The target was the bacterial small ribosomal subunit protein bS20.

Target sequence: MANHPSAIKRQRQDKKRRLRNKSCRSTINTTVKKIFSSVEEKDNDGIQLYYKQAIARIDSAVTKGILHRNTASRRISRLTKKVNSLSS

Starting minibinder sequence: SILEIIINQIKKILRSKKGISKRTKYQVENILIELEENAGDEEIVIELFDNMLDILAEKVSSPKKLKIIKKLIRIVDAL

Computed backbone of the complex, before any changes:
């Protein structure tokens, strides 16, 4: 059955939203990678800087409706545990 | 795999005739598409599972389904 014009518009909007979400997730991942690079270099200032930036980006994703608040809380918890594990 | 088991449980909840709005089903189905598009990135995959399960935990009205969802959340958190 051929798609209705309103169904085509919805598909475009959904794809645009998924692309925005992917961009947001990519930025978070890049920031997290900078934390781990800072751990390898024993750069404590870099660890704290990028950790704060990652938290801010995750919180922003909640505000934008990309992440559920509980999802963000668990991701922050896992990130914190991994950073503590790697920097001790 | 444990991830396939979680996906199948999510899909079973979505197929339920009661307890979840069409809007919520639509929302979670779009996240399942994101999951397929990002299947090679473990951190994103875990995040997408968390996101789907948290949405469902908030939106389902069935105490039995909520109990299942909370168990799945604990399984994902242990990954």

All structures and binding outcomes reported here came from computation, not from experiment.

Round 1 introduced I33Y in binder helix 2, and owing to this replacement the complex was predicted to weaken. I33 had packed against target R18, and the tyrosine did so too, but the salt bridge from binder E37 to the same arginine disappeared. The larger ring may have disturbed the way R18 lay between the two side chains. The starting design remained the baseline.

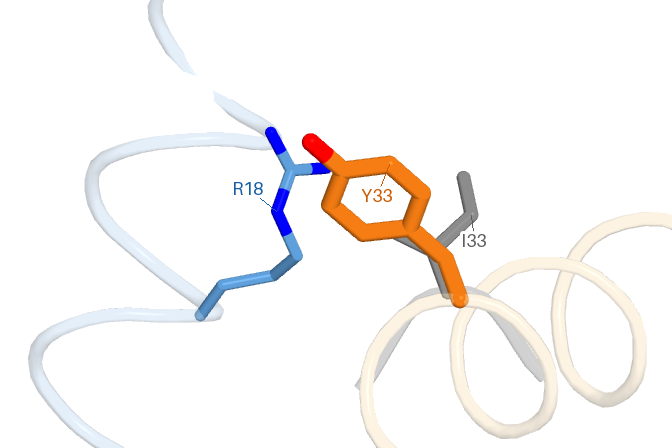
Close-up of I33Y with target R18, showing the old side chain in gray, the new one in orange and the target in blue. Throughout, dashed lines are the polar contacts of just the one model drawn; the text follows the consensus of the predictions, so the two can differ.

Round 2 examined I46V/I73T, in binder helices 3 and 4. Predicted binding was diminished, and the pair was dropped. I46 and I73 had only grazed target R78 and R74, respectively, and the smaller side chains did the same. The contacts did not explain the decline or show which replacement caused it.

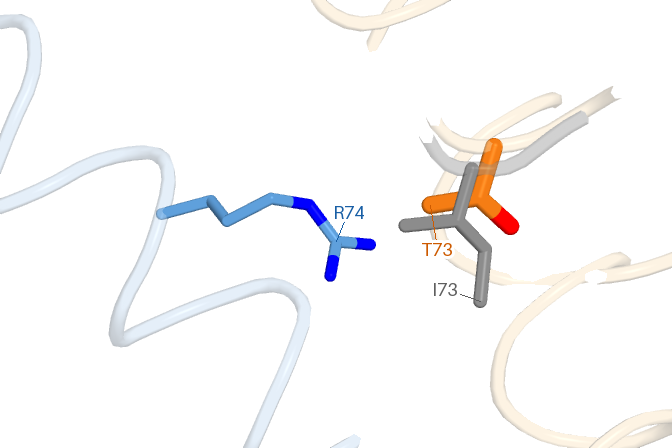
Close-up of I73T beside target R74.

Judged against the baseline, the I33W variant of round 3 had a looser predicted hold on the target and was set aside. Like tyrosine, tryptophan kept the packing against target R18 while binder E37 lost its salt bridge to that residue. The same result from two aromatic rings suggested that added bulk here interfered with the neighboring charge pair.

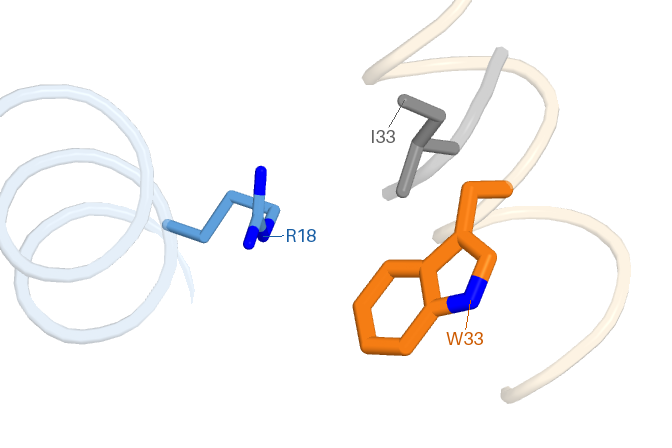
Close-up of I33W beside target R18.

In round 4, the D77Y variant was predicted to be a far worse binder than the baseline and was discarded. D77, in binder helix 4, had formed a salt bridge with target R78, whereas the uncharged tyrosine found no stable contact. Binder E43 also lost its salt bridge to target R75, and binder D50 lost both its packing against target T71 and its salt bridge to R74. The aspartate probably helped to position the binder against this cluster of arginines.

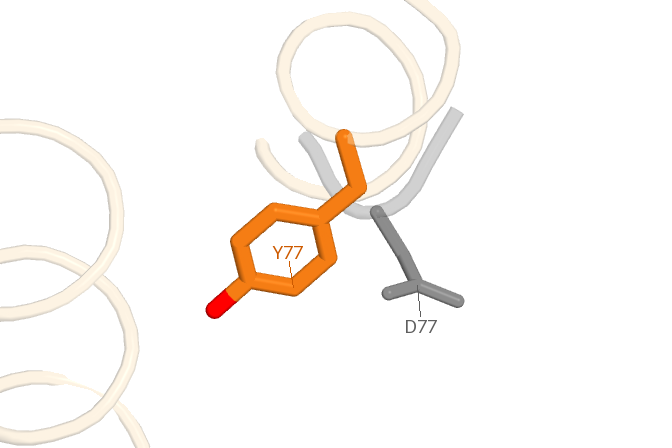
Close-up of D77Y with the old binder laid onto the new pose and no target residue near enough to be drawn.

Owing to E37K, made in binder helix 2 in round 5, the modelled complex weakened sharply, and the baseline stood. The glutamate had formed a salt bridge with target R18; with lysine, the binder could not be placed reliably on the target. Reversing the charge likely turned an attraction into a repulsion.

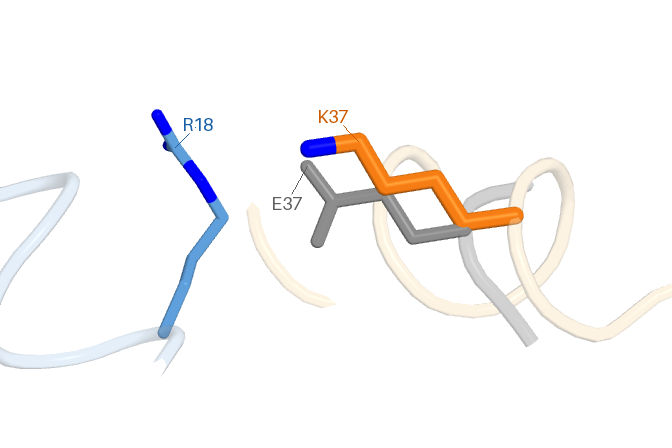
Close-up of E37K beside target R18.

Round 6 examined I44L in binder helix 3. It reduced computed binding and was not retained. Leucine lay against target R25 as isoleucine had, but the adjacent binder residue, E43, lost its salt bridge to target R75. Moving the side chain's branch point apparently offered nothing to offset that loss.

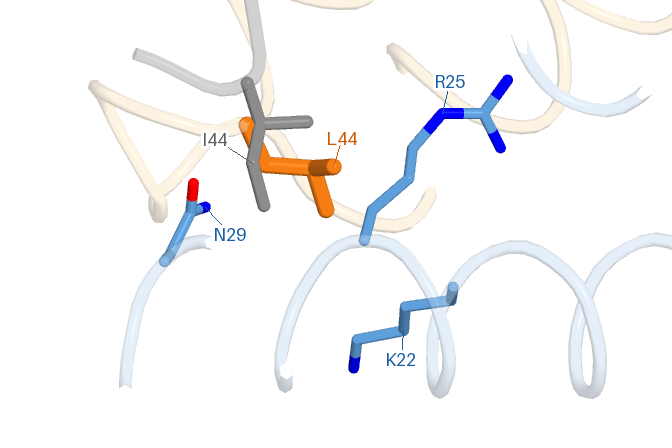
Close-up of I44L among target K22, R25 and N29.

Compared with the baseline, the E34Q variant of round 7 had a much looser predicted hold and was rejected. E34, in binder helix 2, had packed against target R18 and formed a salt bridge with R25. The variant had no well-defined binding mode. Because glutamine is close to glutamate in size but neutral, the result pointed to the negative charge as the important feature.

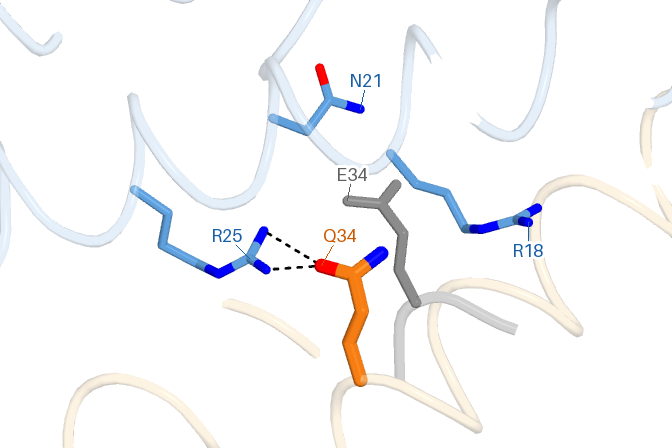
Close-up of E34Q among target R18, N21 and R25.

In round 8, the I44M variant was predicted to be a better binder than the baseline, and it became the new baseline. Methionine preserved the packing against target R25, and binder N38 gained packing against target K22. The salt bridge between binder E43 and target R75 was lost, just as with leucine, so that loss alone could not account for the outcomes at this position. The longer, unbranched methionine may have let the neighboring helices settle more comfortably on the target.

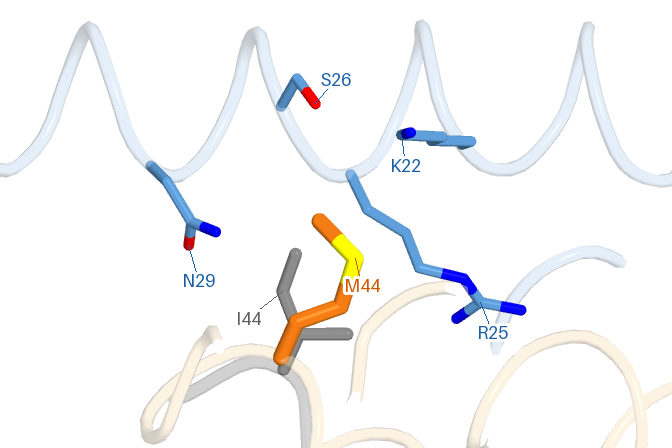
Close-up of I44M among target K22, R25, S26 and N29.

With Y26M/E47Q in round 9, the complex was predicted to weaken, and neither replacement was kept. Y26, in binder helix 2, had rested against target R10, while methionine made no lasting contact. In helix 3, E47 had packed against target R25 and L67 and formed salt bridges with R25 and R75. Glutamine kept that packing and met R75 through packing and a hydrogen bond, but could form neither bridge.

Elsewhere, binder N30 and I33 lost their contacts with target R18, and binder N38 no longer packed against target K22. Binder E34 and E37 engaged K22 instead, and binder D41 gained a hydrogen bond to target N29. Loss of the aromatic contact, the charge or both could have caused the decline.

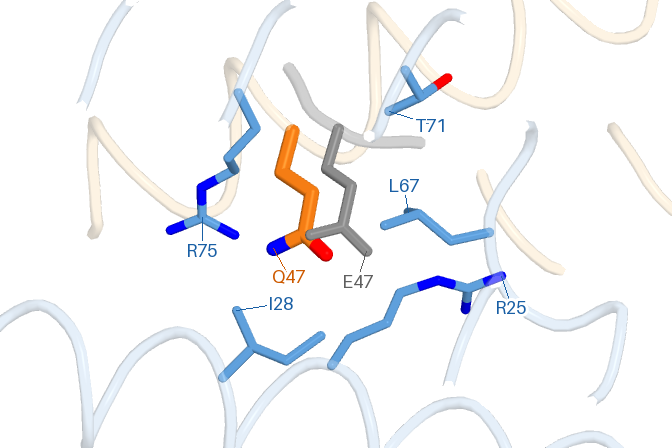
Close-up of E47Q among target R25, I28, L67, T71 and R75.

Round 10 examined E47K/D54N, both in binder helix 3. Predicted binding was greatly diminished, and the baseline was unchanged. E47 had paired with target R25 and R75, while D54 had packed against target H68 and N70, hydrogen bonded to the backbone and side chain of T71, and formed a salt bridge with R74. No dependable arrangement emerged for the variant. Reversing one negative charge and removing another probably suited this basic surface poorly, although the two effects could not be separated.

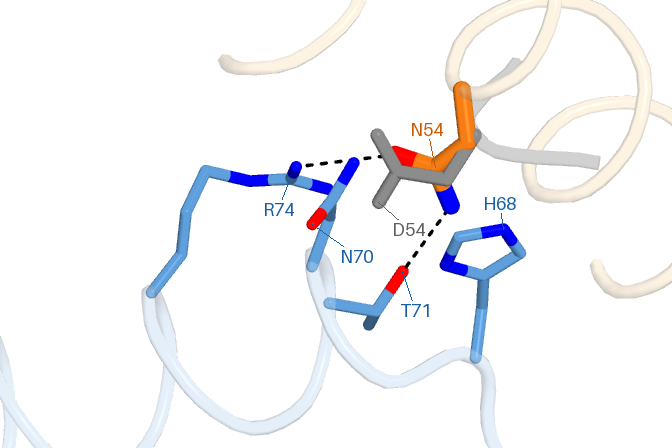
Close-up of D54N among target H68, N70, T71 and R74.

Judged against the baseline, the E34L/E58D variant of round 11 had a looser modelled hold and was not carried forward. Leucine at binder position 34 packed against target K22, giving up the glutamate's packing against R18 and its salt bridge with R25. In helix 3, D58 retained the hydrogen bond to target H68 and added packing against it. Binder N51 gained a hydrogen bond to target T71, but binder E47 lost its salt bridge to target R75. A cost from neutralizing position 34 would agree with round 7, though E58D was never tested alone.

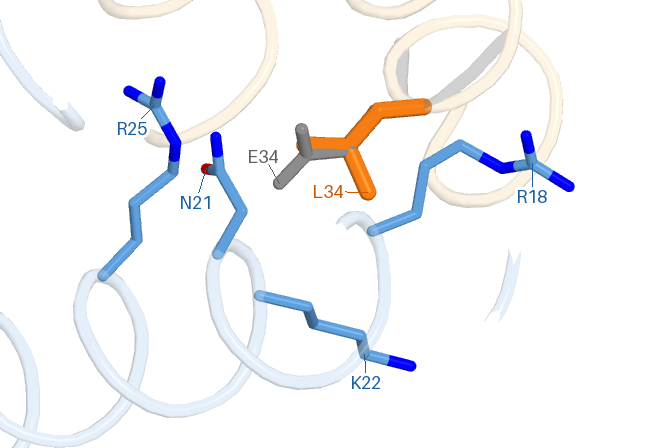
Close-up of E34L among target R18, N21, K22 and R25.

In round 12, the K12R/D50S variant was computed to be a better binder and took over as the baseline, with M44 retained. Binder position 12, in helix 1, had no persistent target contact as either lysine or arginine. In helix 3, S50 kept the backbone hydrogen bond to target T71 but gave up the aspartate's packing against T71 and its salt bridges with R74 and R78. Binder D77 meanwhile gained a salt bridge to target R74. With binder D54 and D77 already serving these arginines, D50 may have been a surplus charge in a crowded acidic patch. A contribution from K12R could not be excluded.

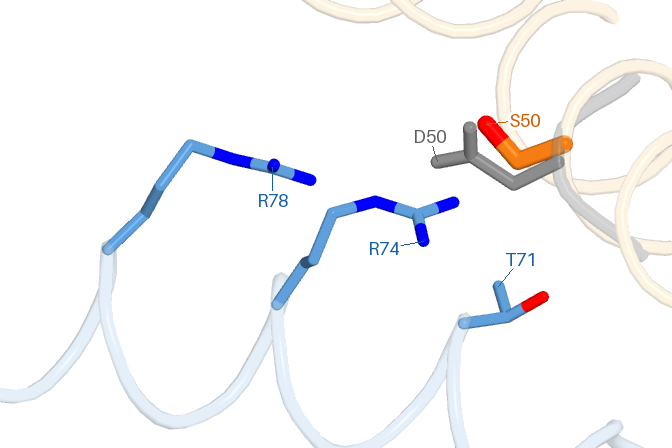
Close-up of D50S among target T71, R74 and R78.

Owing to D54T in round 13, the predicted complex weakened severely, and the replacement was discarded. The aspartate had tied binder helix 3 to target H68, N70, T71 and R74, and with threonine the binder had no reliable placement. Threonine can form hydrogen bonds, but its neutral, branched side chain presumably could not reproduce the network built around the carboxylate.

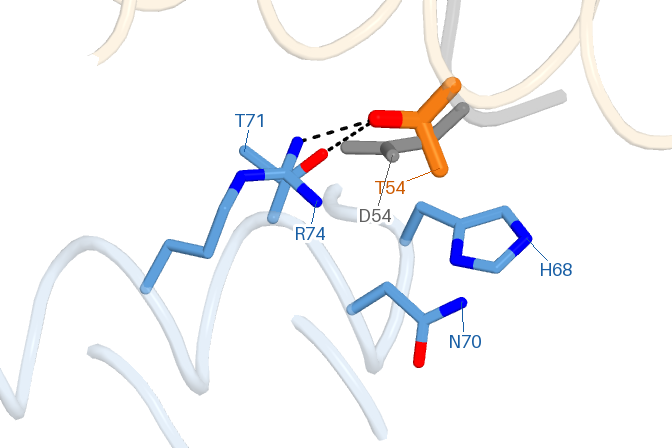
Close-up of D54T among target H68, N70, T71 and R74.

Round 14 examined D54R at the same binder position. Expected binding fell steeply, leaving the baseline in place. Again, no trustworthy bound arrangement was found. Arginine put a long, positive side chain where aspartate had paired with target R74 and hydrogen bonded to T71, so repulsion and crowding were both plausible. Taken with the threonine result, this suggested that losing the aspartate was costly in itself.

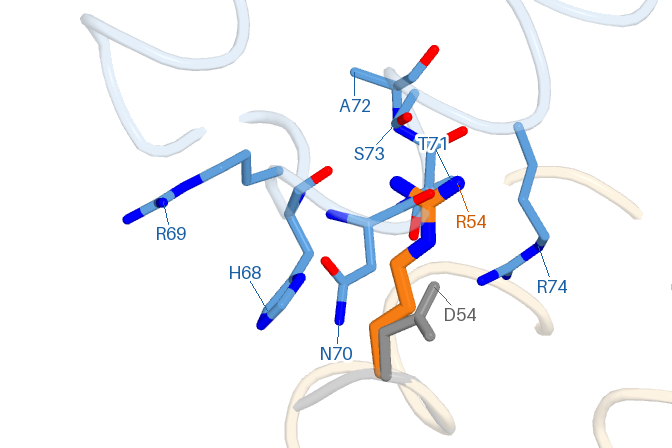
Close-up of D54R, with the variant laid onto the earlier design's pose, beside target residues H68 through R74.

Relative to the baseline, the F49L variant of round 15 had a predicted hold that was neither clearly firmer nor looser, and it was not adopted. Although position 49 lay in binder helix 3, neither side chain made a sustained contact with the target, consistent with the neutral result. Binder D77 gained packing against target R74 without evident benefit.

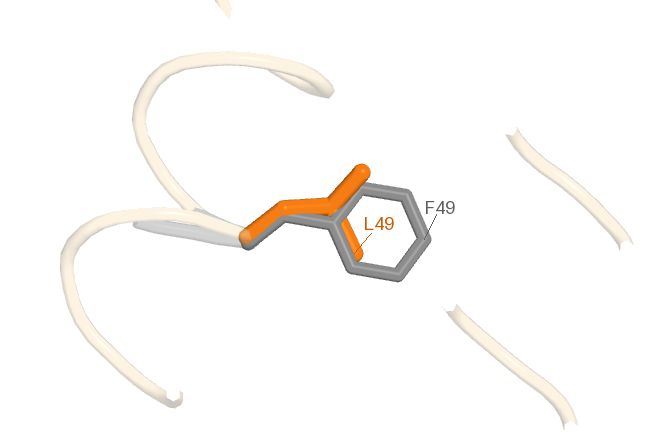
Close-up of F49L, with no target residue near enough to be drawn.

In round 16, the L48W variant was predicted to be a far worse binder than the baseline and was rejected. Tryptophan, in binder helix 3, packed against target R25 as leucine had. Binder M44 exchanged its contact with target K22 for one with N29, while binder S50 and N51 gained contacts with target T71. The bulky ring may have shifted the helix along the target, but the contacts alone did not explain the size of the decline.

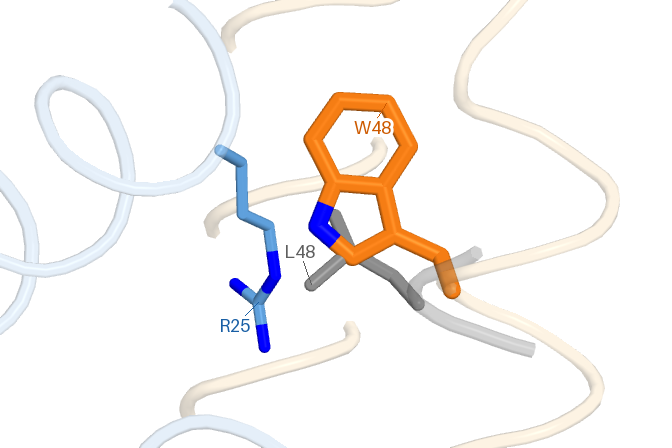
Close-up of L48W beside target R25.

The best design overall was the round 12 baseline, which carried K12R/I44M/D50S. It was predicted to bind far better than the starting design, and its interface was modelled with confidence.

Final sequence: SILEIIINQIKRILRSKKGISKRTKYQVENILIELEENAGDEEMVIELFSNMLDILAEKVSSPKKLKIIKKLIRIVDAL

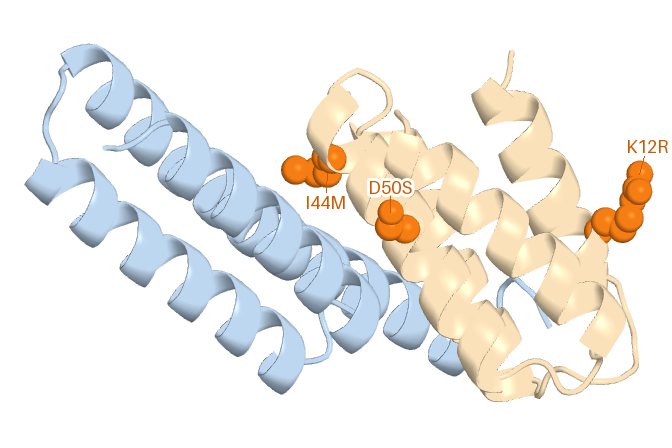
The whole final complex, with the target in pale blue, the binder in pale orange and the side chains that differ from the start as orange spheres.

Overall, the predictions favored a binder that met this target's arginines with well-placed acidic side chains. The clearest cases were binder E34 with target R25, E37 with target R18, D54 with target R74 and the nearby H68, N70 and T71, and D77 with target R74 and R78. Binder E47, between target R25 and R75, probably belonged with them, although it was changed only alongside other positions. Not every acid was needed: the best design had serine at position 50 and lacked the E43 salt bridge.

Among these charges, the predictions favored medium-sized nonpolar side chains lying against the target's long basic ones: binder I33 against target R18, M44 against target K22 and R25, and L48 against target R25. Binder Y26, N38, N51 and E58 supplied further hydrogen bonds, whose individual value was not established. The changes to avoid were aromatic bulk at binder positions 33 and 48, leucine at 44, and above all the removal or reversal of negative charge at 34, 37, 54 and 77.